Client: How does a nanobody grip a mostly helical site where acidic side chains surround a few hydrophobic ones? My target is a DUF433 domain-containing protein from Chloroflexota.

Target sequence: MLKQFKPSDLVVEVVNGEPYKYYPLGEHVVMAPGVCGGRPTFKYTRLEVEIVLVDLKAGYSIDDVIVDFQRSNLTKEAVQEAIDLAQEAFLTSSKSALPAAV

Starting nanobody: EVQLVESGGGLVQAGESLRLSCAASGSLSDFMITGWYRQPPGKQREGVAAINTGDGTGYAESVKGRFAISKANAKNTVYLQMNSLRPEDTAVYYCKVREYLVNYWGQGTQVTVSS

Here is the predicted structure of the unmutated complex.
């Protein structure tokens, strides 16, 4: 199961004189209430992780995705974190799929 | 469904310029990303240039300083100005637009740069 955030996990930063509130999934990926419905985005952007993952699934290279989202300051490290989070979420969820008596 | 038509490709000598155009059937302002990809002979398709709704641009390192992407929203057209062309720029050039999770592709236009 993905981590369930508590209200106390909320981070508040000041960005360009405005509050930026988010729940960190990692260093680069966050869930920010009020940004894209709180869906996972890259920190300080409105770029949803899903958009990048869909491209990678379709066979785009990381370099291609970086070109498309260069103005969002998307980095290879951020893309790799998104991949790692998706892998971790799948592997964690699959552990709970086995019958408890096993 | 979005229709994209590329034009402006052709055969040129190294050092010359070309301008590619891509006409879209929808409004360009509705696409979060509009861009150009290319597929060199025998290689995978690669990203070349992109422009977002706020006119922010991105470029592959191999074309920075030589290529410029722009758009004319009133004409629903995106352009790729390609200067100082090299034989390595030889490829089929594809226009792409992104509407949220969906990418729409043009059919491509051939650019050939002879040495």
């Amino acid at each position: 199961m993905l981590k369930q955030f508590k209200p106390s996990d909320l981070v508040v930063e000041v960005v360009n004189g405005e509050p930026y509130k988010y729940y960190p999934l990692g260093e680069h990926v966050v869930m920010a209430p009020g940004v894209c419905g709180g869906r996972p985005t890259f920190k300080y952007t409105r770029l949803e992780v899903e958009i990048v993952l869909v491209d990678l699934k379709a066979g785009y290279s990381i370099d291609d995705v970086i070109v498309d989202f260069q103005r969002s300051n998307l980095t290879k490290e951020a893309v790799q974190e998104a991949i790692d989070l998706a892998q971790e979420a799948f592997l964690t969820s699959s552990k709970s799929a086995l019958p408890a008596a096993v | 469904e979005v229709q994209l038509v590329e034009s402006g490709g052709g055969l040129v000598q190294a050092g010359e310029s070309l301008r590619l155009s891509c006409a879209a059937s929808g409004s360009l302002s509705d696409f979060m990303i509009t861009g150009w990809y290319r597929q060199p002979p025998g290689k995978q398709r690669e990203g070349v240039a992109a422009i977002n709704t706020g006119d922010g641009t991105g470029y592959a390192e191999s074309v920075k300083g030589r290529f410029a992407i722009s758009k004319a929203n009133a004409k629903n057209t995106v352009y790729l100005q390609m200067n100082s062309l090299r034989p390595e720029d030889t490829a089929v050039y594809y226009c792409k637009v992104r509407e949220y999770l969906v990418n729409y592709w043009g059919q491509g236009t051939q650019v050939t740069v002879s040495s």

Consultant: It has to cover the nonpolar patches without leaving buried charges unpartnered. Initially, binder K96 and R98 pair with target D68 and D55, M32 and I33 rest on target I51 and F69, and framework Y37 and W105 meet target Y60. Numbering is sequential along each chain, not an antibody scheme. All structures and binding effects here come from computation, not experiment.

Client: What do G56S, T57A and G58S do in CDR2?

Consultant: Together they are predicted to destabilize the complex greatly. The original residues only graze target V67, Q70 and R71, and the variant has no reliable pose. Losing two glycines may strain the loop, but the contacts cannot establish that.

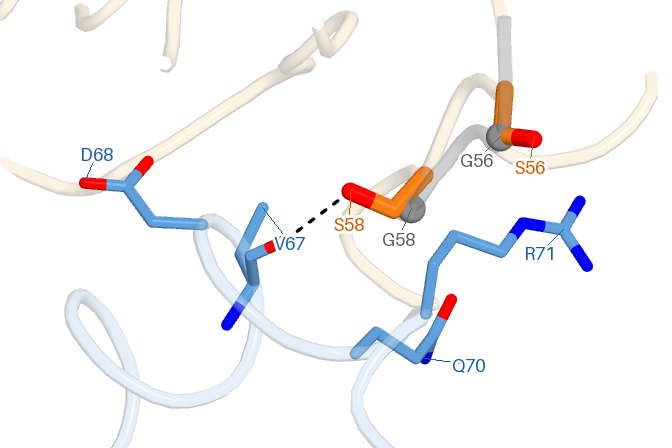
G58S and G56S near target V67, D68, Q70 and R71, with old side chains gray, new ones orange and target residues blue. Here and below, any dashes link polar atoms that lie close in one sampled model; the text follows the consensus of the predictions, so the two can differ.

Client: What about I33L in CDR1 with N52D in CDR2?

Consultant: This pair is predicted to bind better and becomes the working design. Leucine keeps isoleucine's packing on target D68 and F69. Where asparagine merely brushed target R71, aspartate forms a salt bridge, a plausible source of the gain, though neither substitution is tested alone.

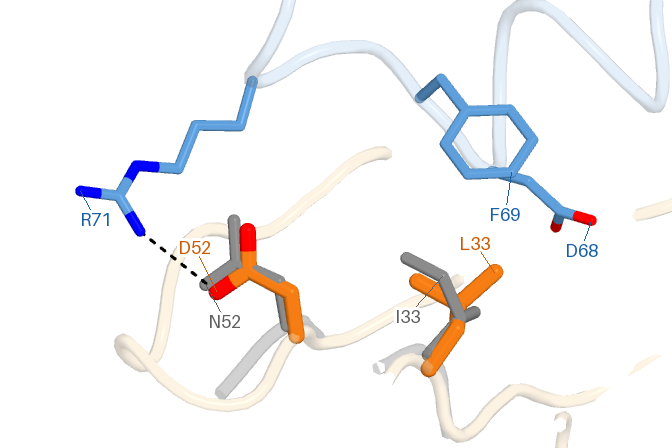
I33L and N52D with target D68, F69 and R71.

Client: And G54D with G58N, both in CDR2?

Consultant: The predicted effect is about neutral, so neither is kept. Binder D54 finds no lasting partner. N58 settles against target Q70 and N103 against target Y60, but binder L33, Y37 and A50 lose packing, perhaps canceling those gains.

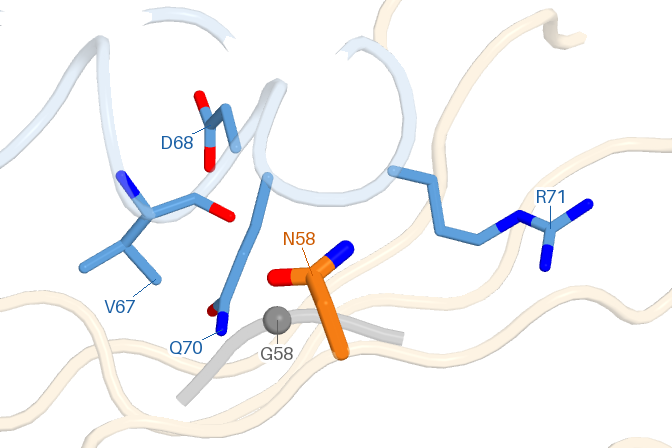
G58N beside target V67, D68, Q70 and R71.

Client: Suppose the step is G54W plus N103L in CDR3?

Consultant: It scores below the working design. Tryptophan, like glycine, hardly reaches target R71. Leucine lies against target Y60 but cannot make asparagine's hydrogen bonds to target D55 and Y60, the likely cost.

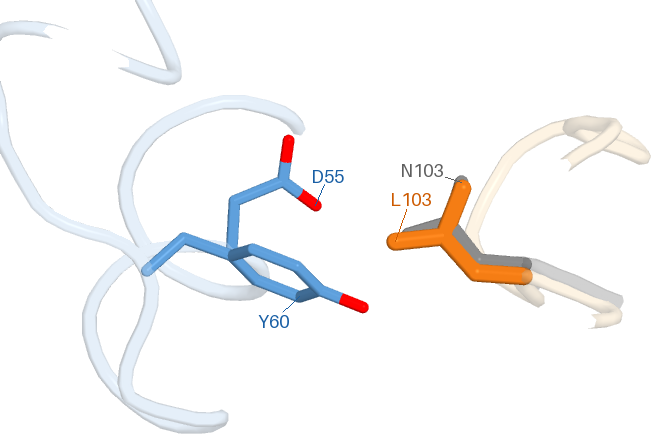
N103L with target D55 and Y60.

Client: How does T57K fare with R98Y in CDR3?

Consultant: It is predicted to bind far worse, with no dependable pose. Binder T57 only skimmed target Q70, whereas R98 formed a salt bridge with target D55. Tyrosine lacks the charge for that.

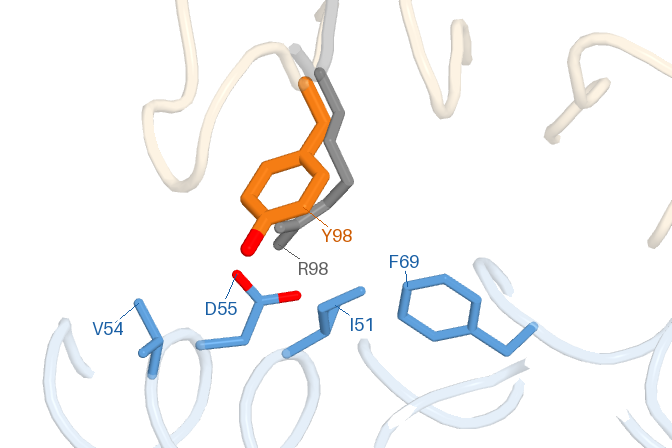
R98Y among target I51, V54, D55 and F69.

Client: And L33I with R98Q?

Consultant: The predicted effect is strongly negative, and the pose is uncertain. Isoleucine already packed on target D68 and F69 in the starting design, so suspicion falls on glutamine, which cannot balance target D55's charge.

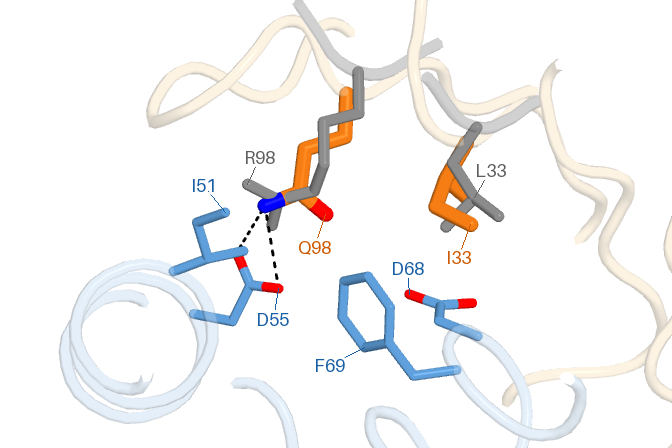
R98Q and L33I with target I51, D55, D68 and F69.

Client: What happens with G54D and R98K?

Consultant: They are predicted to stabilize the complex, and both carry forward. Lysine preserves the salt bridge to target D55 and also packs on target I51 and F69; its slimmer tip may fit better between them. Binder D54, like glycine, only grazes target R71, though its share of the gain is unresolved.

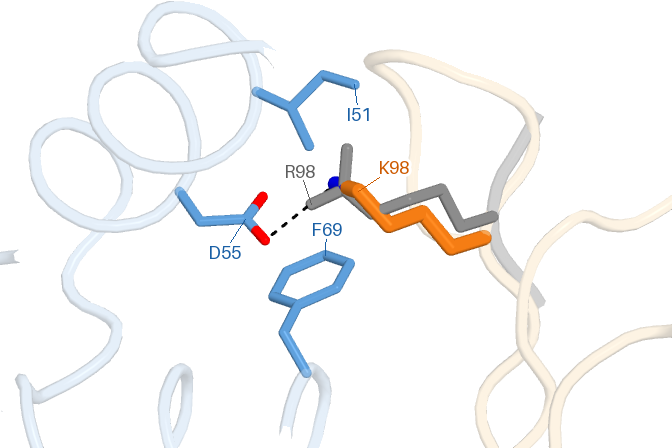
R98K with target I51, D55 and F69.

Client: What about D52F and G58D?

Consultant: That variant scores far below the working design and cannot be placed reliably. Phenylalanine removes the charge paired with target R71. Aspartate replaces a glycine lying lightly against target V67 and Q70, possibly bringing an acid too near target D68.

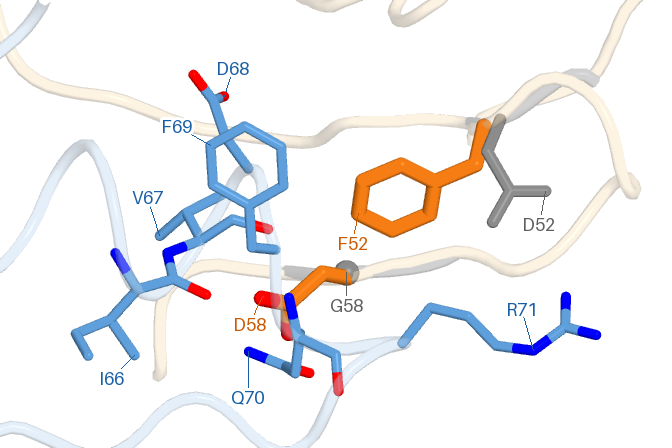
G58D and D52F, laid onto the earlier design's pose, with target I66, V67, D68, F69, Q70 and R71.

Client: And D52Q with K98L?

Consultant: Binding is predicted to be much worse, with no trustworthy pose. Both replacements are neutral, so neither salt bridge, to target R71 or D55, can survive. Leucine might suit target I51 and F69, but offers D55 nothing.

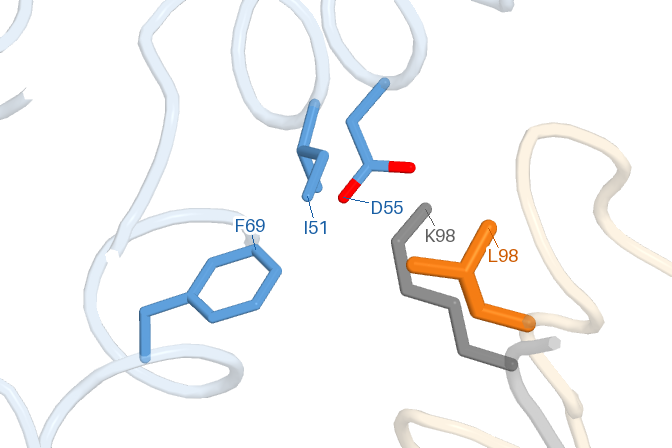
K98L near target I51, D55 and F69.

Client: Consider F31Y in CDR1, with Y100R and V102T in CDR3.

Consultant: The predicted effect is positive, and all three join the working design. Tyrosine at 100 hydrogen-bonded to target E48; arginine forms salt bridges with both E48 and E50 while still packing on target I51. That plausibly outweighs repulsion from nearby target R39. Binder positions 31 and 102 make no stable contact before or after, but could contribute indirectly.

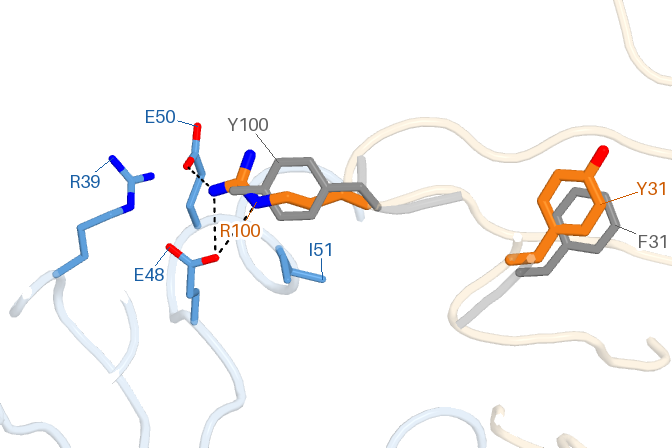
Y100R and F31Y with target R39, E48, E50 and I51.

Client: What do D54G and N103T do?

Consultant: They are predicted to destabilize the complex. Position 54 loses its faint contact with target R71. Threonine, whose polar group has less reach, gives up asparagine's hydrogen bonds to target D55 and Y60. Binder Y37 also loses its hydrogen bond to target D68, and K96 its packing on Y60.

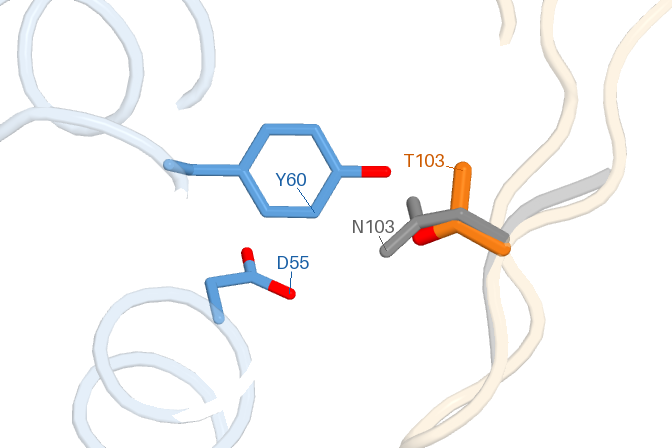
N103T beside target D55 and Y60.

Client: And T57N with Y59V in CDR2?

Consultant: The pair scores below the working design. Position 57 still just brushes target Q70 and R71, and valine retains the backbone hydrogen bond to Q70. The contacts leave this loss unexplained.

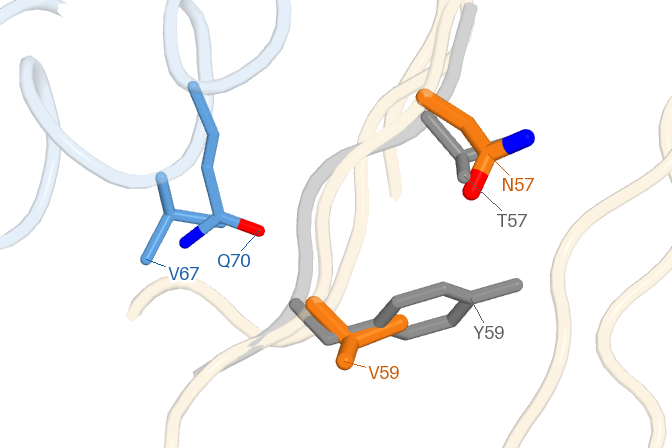
Y59V and T57N with target V67 and Q70.

Client: How about D54S, Y59Q and K98H?

Consultant: A large negative effect is predicted. Histidine still packs on target F69 but, being mostly uncharged, replaces the salt bridge to target D55 with a hydrogen bond. Binder Q59 keeps the backbone bond to target Q70, while S54 has no steady contact and D52 loses its bridge to target R71. Losing two ion pairs probably matters.

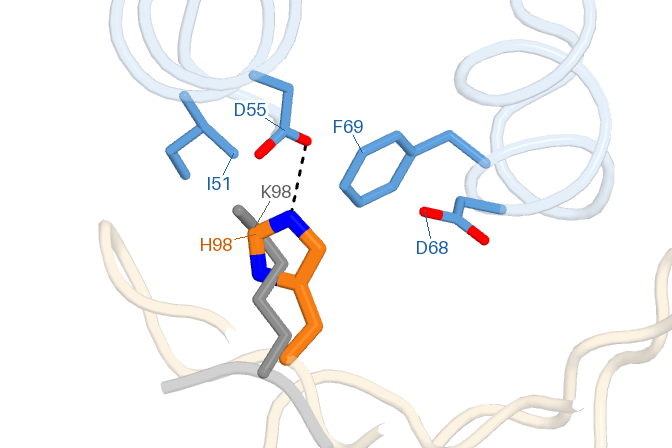
K98H with target I51, D55, D68 and F69.

Client: What of L33V with L101I in CDR3?

Consultant: This is predicted to bind worse. Valine still meets target D68 and F69, isoleucine still meets target E50, I51 and V54, and binder A50 gains packing on target V67. Branching nearer the backbone may fit less well, but the contacts show no cause.

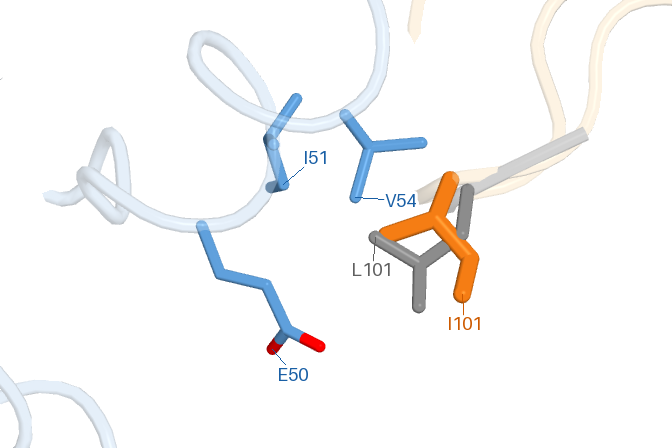
L101I against target E50, I51 and V54.

Client: And D52N, Y59F and L101H?

Consultant: They score below the working design. Asparagine gives up the salt bridge to target R71, while phenylalanine keeps the backbone bond to target Q70. Histidine gains a hydrogen bond to target E50 but loses leucine's packing on target I51, and binder K96 no longer packs on target Y60. Any of these losses could contribute.

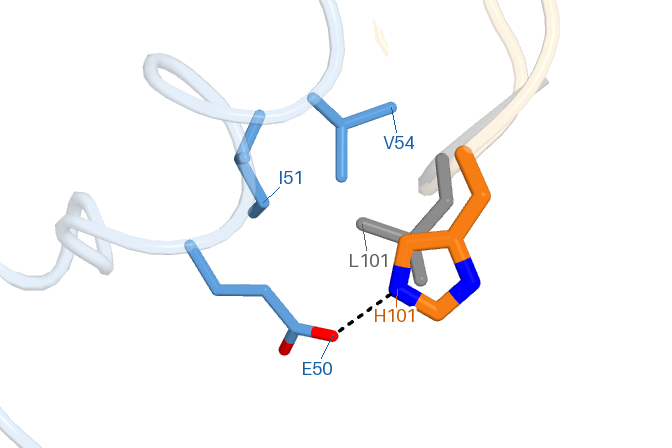
L101H with target E50, I51 and V54.

Client: What follows from G58F and R100A?

Consultant: The complex is predicted to be greatly destabilized, with no credible pose. Alanine cannot replace arginine's bridges to target E48 and E50, and phenylalanine may crowd target V67 and Q70, which glycine just touched.

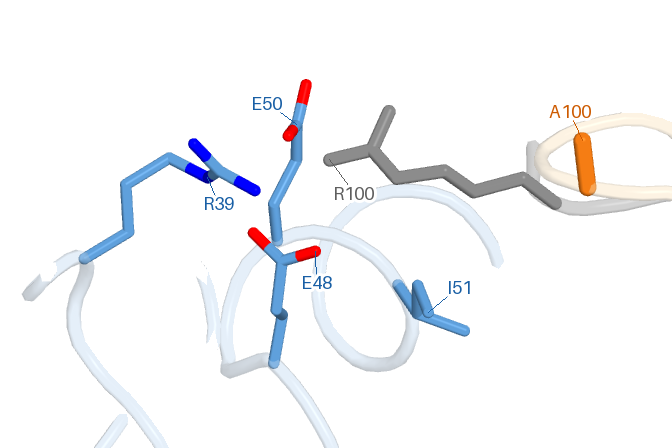
R100A near target R39, E48, E50 and I51.

Client: And D52W with G58N?

Consultant: These score far below the working design. Tryptophan packs on target F69 and R71, and binder D54 takes over the salt bridge. Asparagine packs on target Q70 and hydrogen-bonds to target V67's backbone. However, binder A50 loses its packing on target D68, and N103 its hydrogen bond to target Y60. Since G58N appeared in a neutral step, tryptophan is the likelier cause.

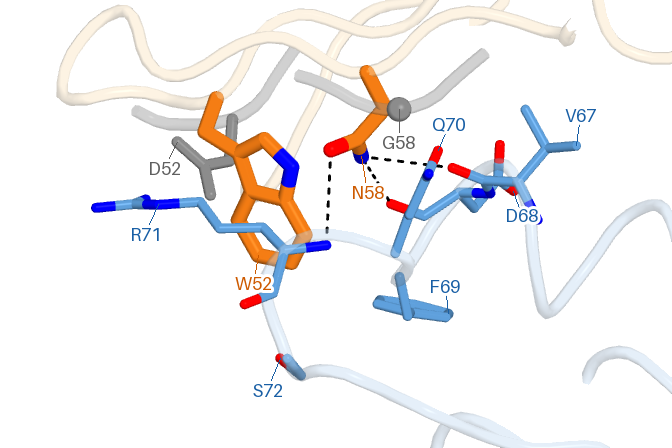
G58N and D52W with target V67, D68, F69, Q70, R71 and S72.

Client: What about G58S with Y59V?

Consultant: It is predicted to bind far worse. Serine adds a hydrogen bond to target V67's backbone and packs on target Q70, but position 59 loses its backbone bond to Q70. Valine kept that bond alongside G58, so serine may be displacing the strand.

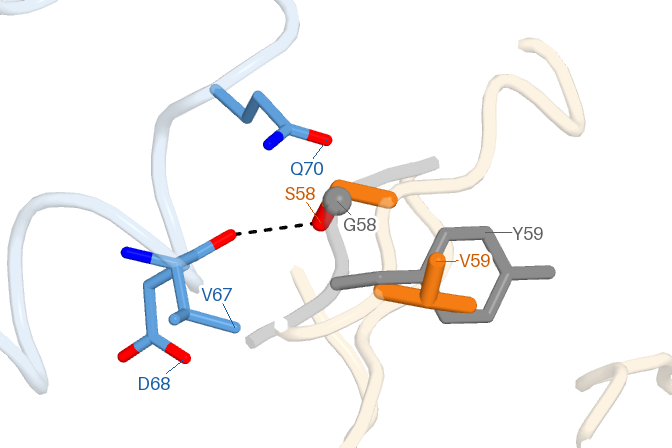
G58S and Y59V with target V67, D68 and Q70.

Client: Which design comes out best?

Consultant: The one carrying F31Y, I33L, N52D, G54D, R98K, Y100R and V102T. It is predicted to bind far better than the start, with moderate confidence in the modelled interface.

Final sequence: EVQLVESGGGLVQAGESLRLSCAASGSLSDYMLTGWYRQPPGKQREGVAAIDTDDGTGYAESVKGRFAISKANAKNTVYLQMNSLRPEDTAVYYCKVKERLTNYWGQGTQVTVSS

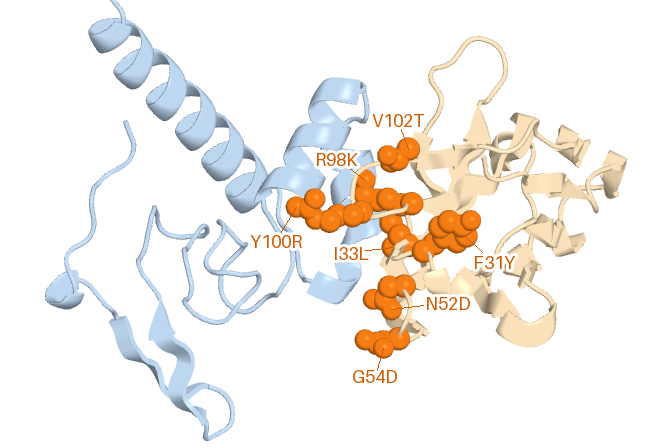
The whole final complex, target pale blue and binder pale orange, with side chains that differ from the start as orange spheres.

Client: So what does this target want from a binder?

Consultant: The predictions favor matched charges around a nonpolar center: binder D52 for target R71, K96 for target D68, K98 for target D55, and R100 for target E48 and E50. They favor leucines at 33 and 101 to cover target F69, I51 and V54, and asparagine at 103 to hydrogen-bond with target D55 and Y60. Binder M32, Y37 and W105 and the backbone bonds from G47 and Y59 also support the modelled interface, though the first four were never varied.

The predictions argue against neutral residues at 52 or 98, a short side chain at 100, and replacing N103 or Y59. Glycine looks safest at 58, where added contacts came with losses elsewhere. Because every step combines substitutions, these preferences remain inferences.